Antibody substitutions against ribosomal protein eS6

The target is small ribosomal subunit protein eS6 from Candidatus Bathyarchaeota: MPVLIISDPENGTSRKVEIDDQRLRSLVGTRIGSTIDGAVAEMQGYKLKLTGGTDKDGIPMRPDVHGSVKTSVVLSGGVGYKPKNKGEKKRKMVRGNTVNTDTTYLNFTIVDKPKGRKKEEQEPEPEPEPEIDEEEVEEQE

The starting antibody Fv has a heavy chain (HC) and a light chain (LC), each numbered sequentially: VH: QVQLVQSGAEVKKPGASVKVSCKASGYTFTTYYLNWVRQAPGQGLEWMGEIFLENGSTYYDEKFQGRVTMTRDTSISTAYMELSRLRSDDTAVYYCARGDDNSVQSLLYWGQGTTVTVSS VL: DIQMTQSPSFLSASVGDRVTITCRASQSIEFSLAWYQQKPEKAPKRLIYKADILDSGVPSRFSGSGSGTEFTLTISSLQPEDFATYYCQQILNPPATFGQGTKLEIK

All structures and binding effects here are computed predictions, not experimental measurements.

What does HC E50->N / HC Y59->S do? The glutamate forms a salt bridge with target R31, and the tyrosine rests against target H66. Computed binding goes down sharply, and no reliable pose emerges. Losing the charge pair, the ring or both probably explains it. The starting design remains the incumbent, the best so far, on which the next round builds.

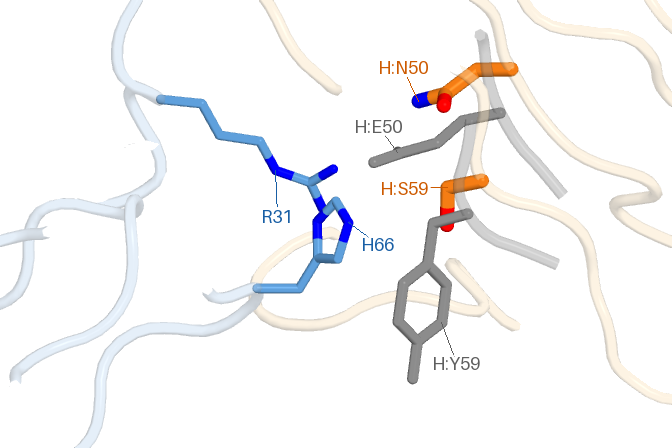
HC E50->N / HC Y59->S near target R31 and H66, with old side chains gray, new ones orange and target residues blue. These views use one predicted model apiece and draw its polar contacts as dashes; the text goes by what most predictions agree on, which may be fewer bonds.

What about HC T31->Y / HC N102->Y, in CDR-H1 and CDR-H3, where neither old residue holds a steady contact? The pair is predicted to strengthen binding greatly and is carried forward. HC Y31 makes a backbone-to-backbone hydrogen bond with target T35, lies against T35, V111 and D112, and hydrogen-bonds to D112. HC Y102 meets target S26, L27, I36 and V40 and bonds to the D37 backbone. Both rings plausibly cover unused, partly hydrophobic surface.

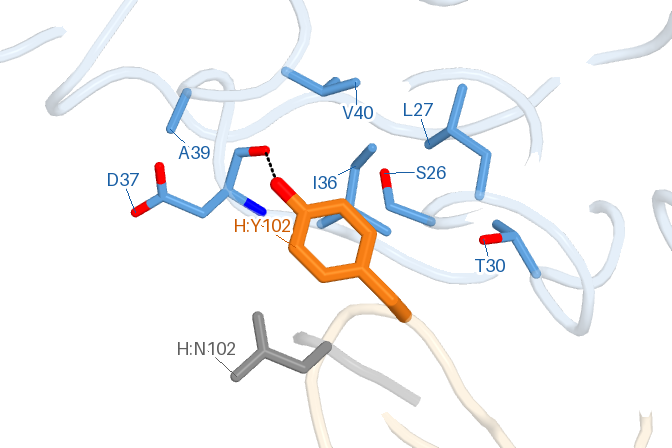
HC N102->Y near target L27, I36, D37 and V40, with the old binder overlaid on the new pose.

How does HC Y32->M fare, given that the tyrosine only grazes target T35 and K47? Computed binding goes down. Methionine still brushes target T35, but neighboring HC Y31 loses its packing against target V111 and its bond to D112. The ring may help position the loop.

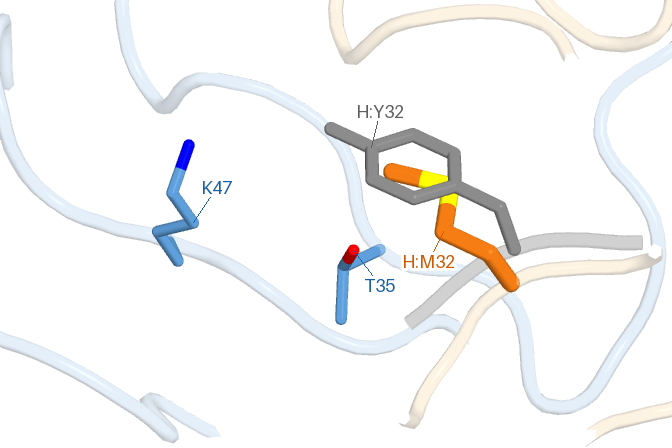
HC Y32->M near target T35 and K47.

What follows from HC V104->W / LC K50->F? The valine lies against target R31, while the CDR-L2 lysine hydrogen-bonds to the target backbone at R25, S26 and V28. Predicted binding weakens greatly, leaving no dependable pose. Crowding by tryptophan or loss of the lysine's bonds could be responsible.

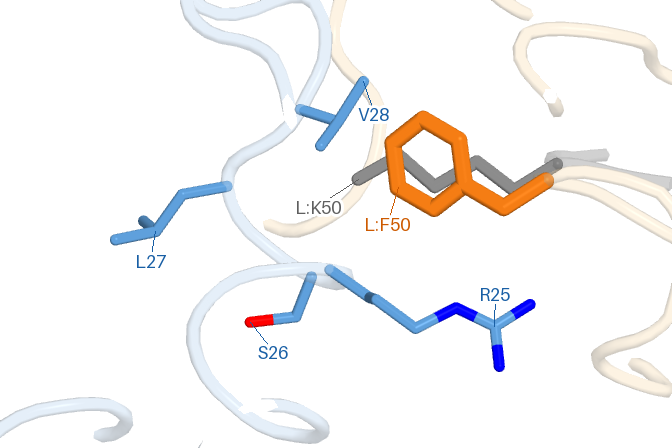
LC K50->F near target R25, S26, L27 and V28.

What happens with HC Y31->S, which removes the ring lying across target T35, V111 and D112? It is predicted to weaken binding. Serine only skims target G33, S34 and T35, and the pose shifts, suggesting that the larger side chain helps anchor this loop.

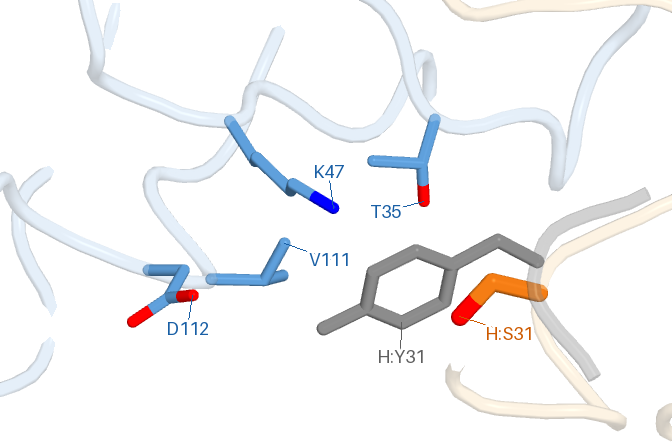
HC Y31->S near target T35, K47, V111 and D112.

And HC V104->G, which removes a side chain touching target R31? Computed binding goes up, making this the incumbent. Glycine has only faint contact with target G29 and T30, but HC Y33 gains a hydrogen bond to the target I32 backbone. A smaller, more flexible residue may let the loops settle, although HC Y102 gives up some packing.

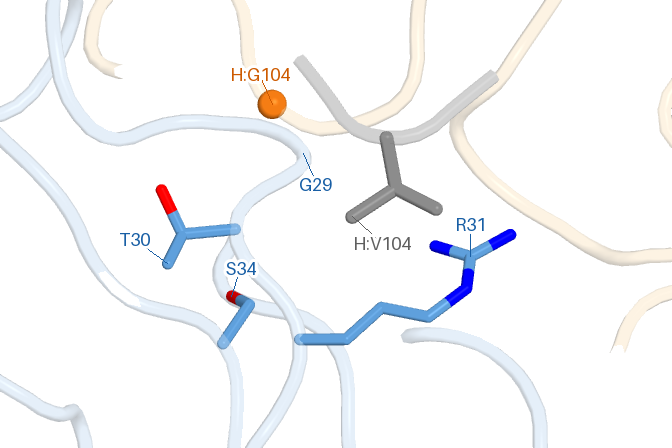
HC V104->G near target G29, T30, R31 and S34.

Where does LC E30->D / LC S32->V lead? In CDR-L1, the glutamate touches target N100 and hydrogen-bonds to T101, while the serine grazes V28 and G29. The pair is predicted to strengthen binding and is kept. Aspartate barely reaches target T101, and valine barely reaches V28, so their own contacts do not explain the gain. Elsewhere, HC F52 picks up target S34, while HC Y31 lets go of target D112.

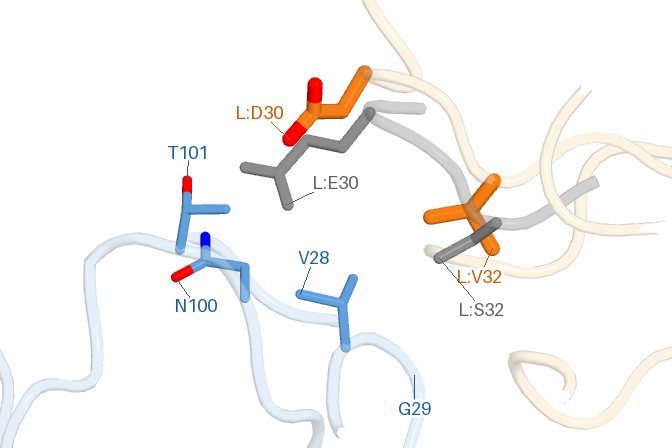
LC E30->D / LC S32->V near target V28, G29, N100 and T101.

What comes of HC Y31->L / HC Y33->Q? The first tyrosine now contacts target T35, K47 and V111, and the second R31, S34 and the I32 backbone. Computed binding goes down. Leucine keeps much of its predecessor's contact, whereas glutamine offers only a hydrogen bond to target S34. Lost aromatic packing at either position is a likely cause.

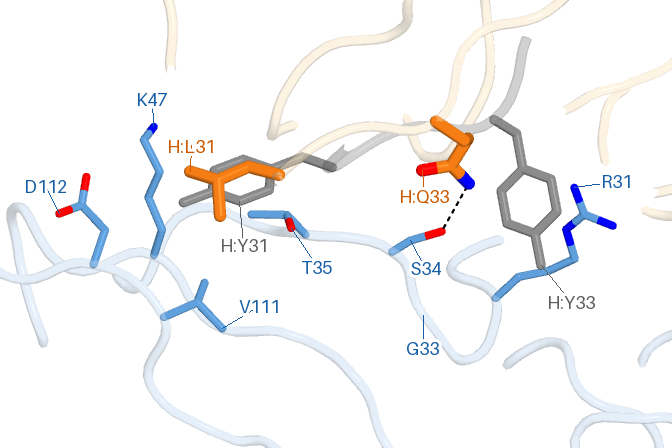
HC Y31->L / HC Y33->Q near target R31, S34, T35, K47 and V111.

How about HC Y31->V / HC E54->D, replacing that same first tyrosine and a glutamate salt-bridged to target K49? Computed binding drops steeply. Neither new residue holds a steady contact, probably because both are too short. Aspartate keeps the charge but not the bridge.

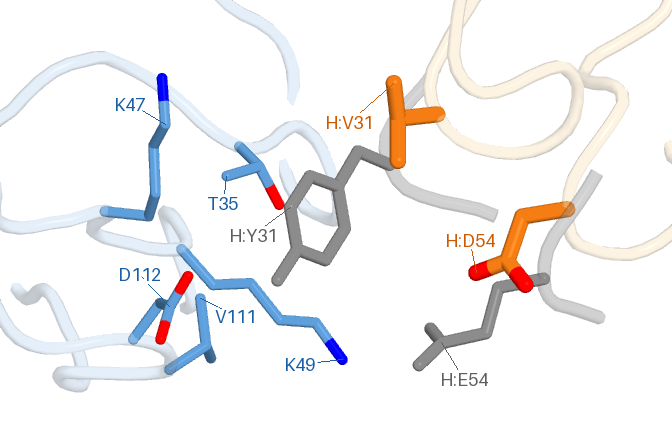
HC Y31->V / HC E54->D near target T35, K47, K49 and V111.

What does HC Y102->E / LC P94->F bring? The tyrosine sits among target S26, L27, I36, A39 and V40, bonding to nearby backbone, and the proline touches H66. The pair is predicted to weaken binding greatly. Glutamate merely brushes target S26, while phenylalanine contacts R31 and H66. A charge probably suits the tyrosine's largely hydrophobic patch poorly, though losing the rigid proline may also matter.

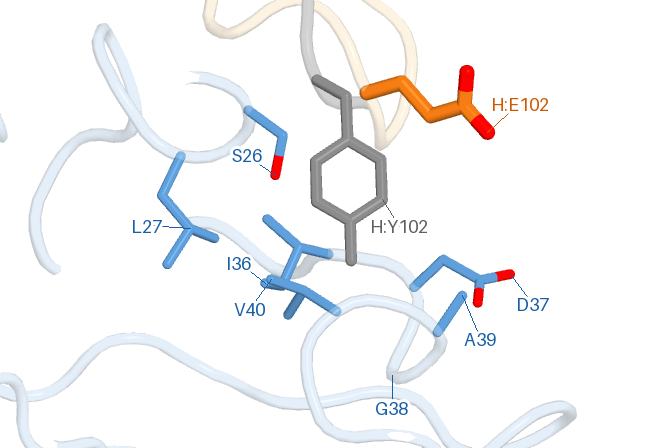
HC Y102->E near target S26, L27, I36, A39 and V40.

What is the effect of LC K50->N, at the lysine bonded to the backbone of target R25, S26 and V28? Computed binding goes far down. Asparagine keeps only a backbone hydrogen bond with target R25. Lysine's reach and positive tip likely suit the carbonyl oxygens at this helix end.

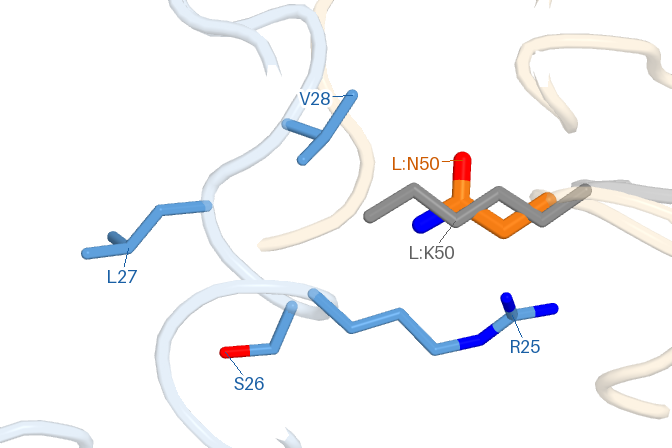
LC K50->N near target R25, S26 and V28.

How does HC Y31->F / HC G104->Q turn out? The tyrosine lies on target T35, K47 and V111, and the glycine skims V28 and G29. There is a large fall in computed binding. Phenylalanine keeps the packing but loses the backbone bond with target T35, whose backbone now bonds to the glutamine. Added bulk may rearrange the loops, but the missing hydroxyl cannot be ruled out.

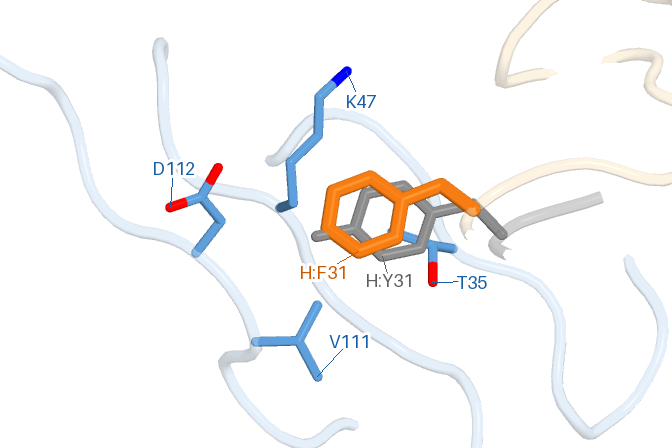
HC Y31->F near target T35, K47, V111 and D112.

What if HC Y32->E puts a charge where tyrosine lightly touches target T35? Computed binding goes down sharply. Glutamate makes the same faint contact, but HC Y31 trades target K47 for K49, and HC F52 loses target S34. The effect appears indirect, perhaps through loop shape.

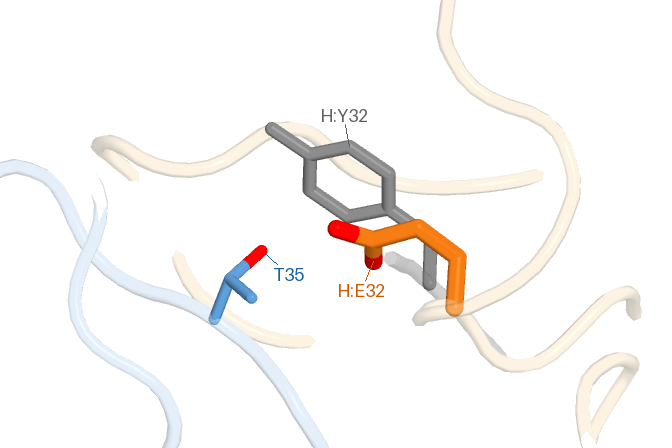
HC Y32->E near target T35.

And HC Y32->T, small and uncharged, at that same glancing contact? This too is predicted to weaken binding greatly. Threonine has no steady contact, the pose moves, and HC Y31 loses its backbone bond with target T35 and its packing against K47 and V111. Again the ring seems to support its neighbor.

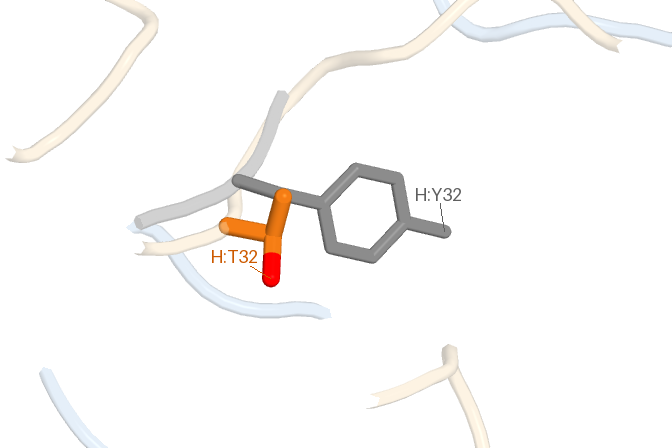
HC Y32->T with the old binder overlaid on the new pose and no target residue close enough to draw.

What results from HC F52->N / LC F31->V? The first ring lies against target G33 and S34, the second against R25 and V28. Computed binding is about unchanged, and the incumbent stays. Asparagine only grazes target I32 and G33, and valine R25, so these rings may contribute less than their contacts suggest.

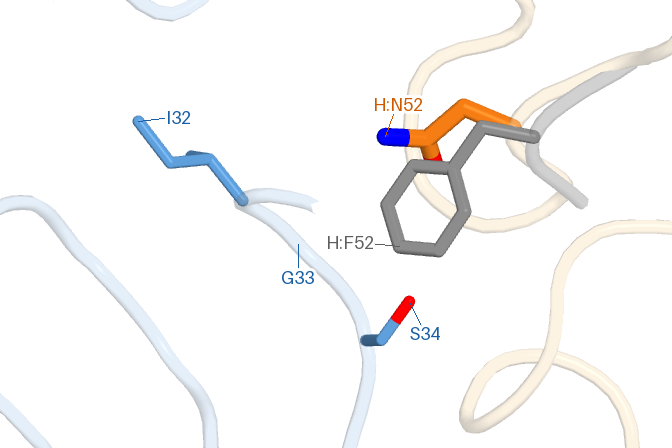
HC F52->N near target I32, G33 and S34.

What about HC Y32->F, which takes the hydroxyl off the ring brushing target T35? Predicted binding holds roughly level, and the incumbent is retained. The light contact persists. Set beside methionine, glutamate and threonine, this suggests that the aromatic ring is what counts here.

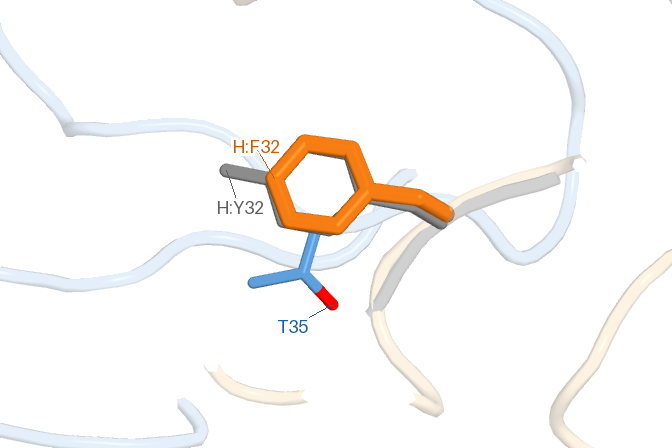
HC Y32->F near target T35.

How does LC K50->Y compare with the lysine and its bonds to the target R25, S26 and V28 backbone? It is predicted to weaken binding greatly. Tyrosine touches and hydrogen-bonds to target S26 and V28 but loses R25. As with asparagine, a neutral residue apparently cannot replace the charged amine.

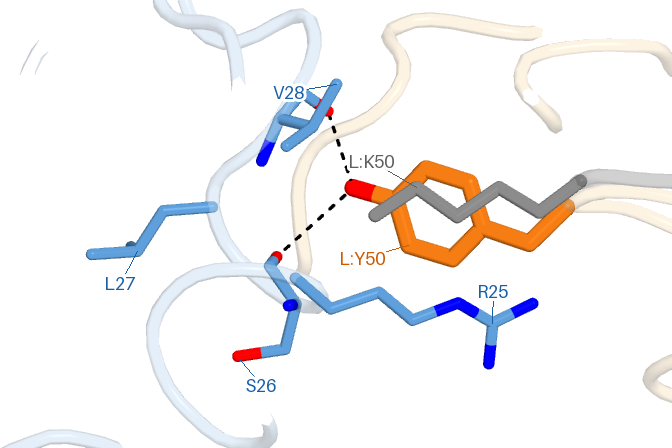
LC K50->Y near target R25, S26 and V28.

The best design overall carries HC T31->Y / HC N102->Y / HC V104->G / LC E30->D / LC S32->V. Its interface is confidently modelled, and its computed binding is far above that of the start.

Its sequence is: VH: QVQLVQSGAEVKKPGASVKVSCKASGYTFTYYYLNWVRQAPGQGLEWMGEIFLENGSTYYDEKFQGRVTMTRDTSISTAYMELSRLRSDDTAVYYCARGDDYSGQSLLYWGQGTTVTVSS VL: DIQMTQSPSFLSASVGDRVTITCRASQSIDFVLAWYQQKPEKAPKRLIYKADILDSGVPSRFSGSGSGTEFTLTISSLQPEDFATYYCQQILNPPATFGQGTKLEIK

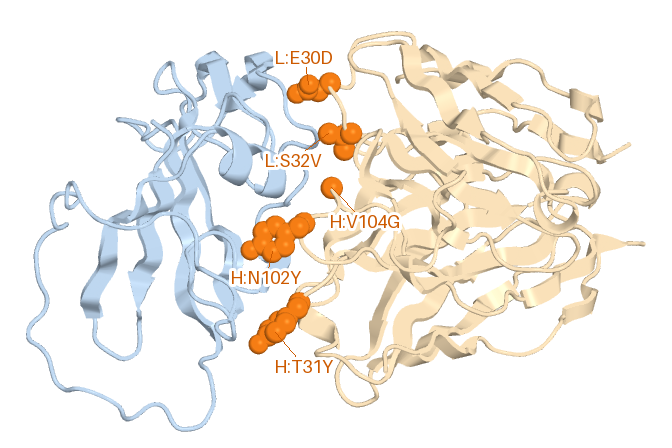
The final complex, with the target pale blue, the binder pale orange and side chains that differ from the start as orange spheres.

The predictions favor tyrosine at HC 31, across target T35, K47 and V111, and at HC 102, on the patch around target L27, I36 and V40, although the latter was changed only in pairs. They also favor an aromatic ring at HC 32, glycine at HC 104 and lysine at LC 50, facing the backbone of target R25, S26 and V28. Paired substitutions give less direct support to glutamates at HC 50 and HC 54, opposite target R31 and K49, to tyrosines at HC 33 and HC 59, and to LC D30 with LC V32. The rings at HC 52 and LC 31 appear more replaceable. The changes to avoid, on these predictions, are shrinking HC 31, removing the ring at HC 32, placing an acid at HC 102, adding bulk at HC 104, shortening the salt-bridging glutamates and neutralizing LC 50.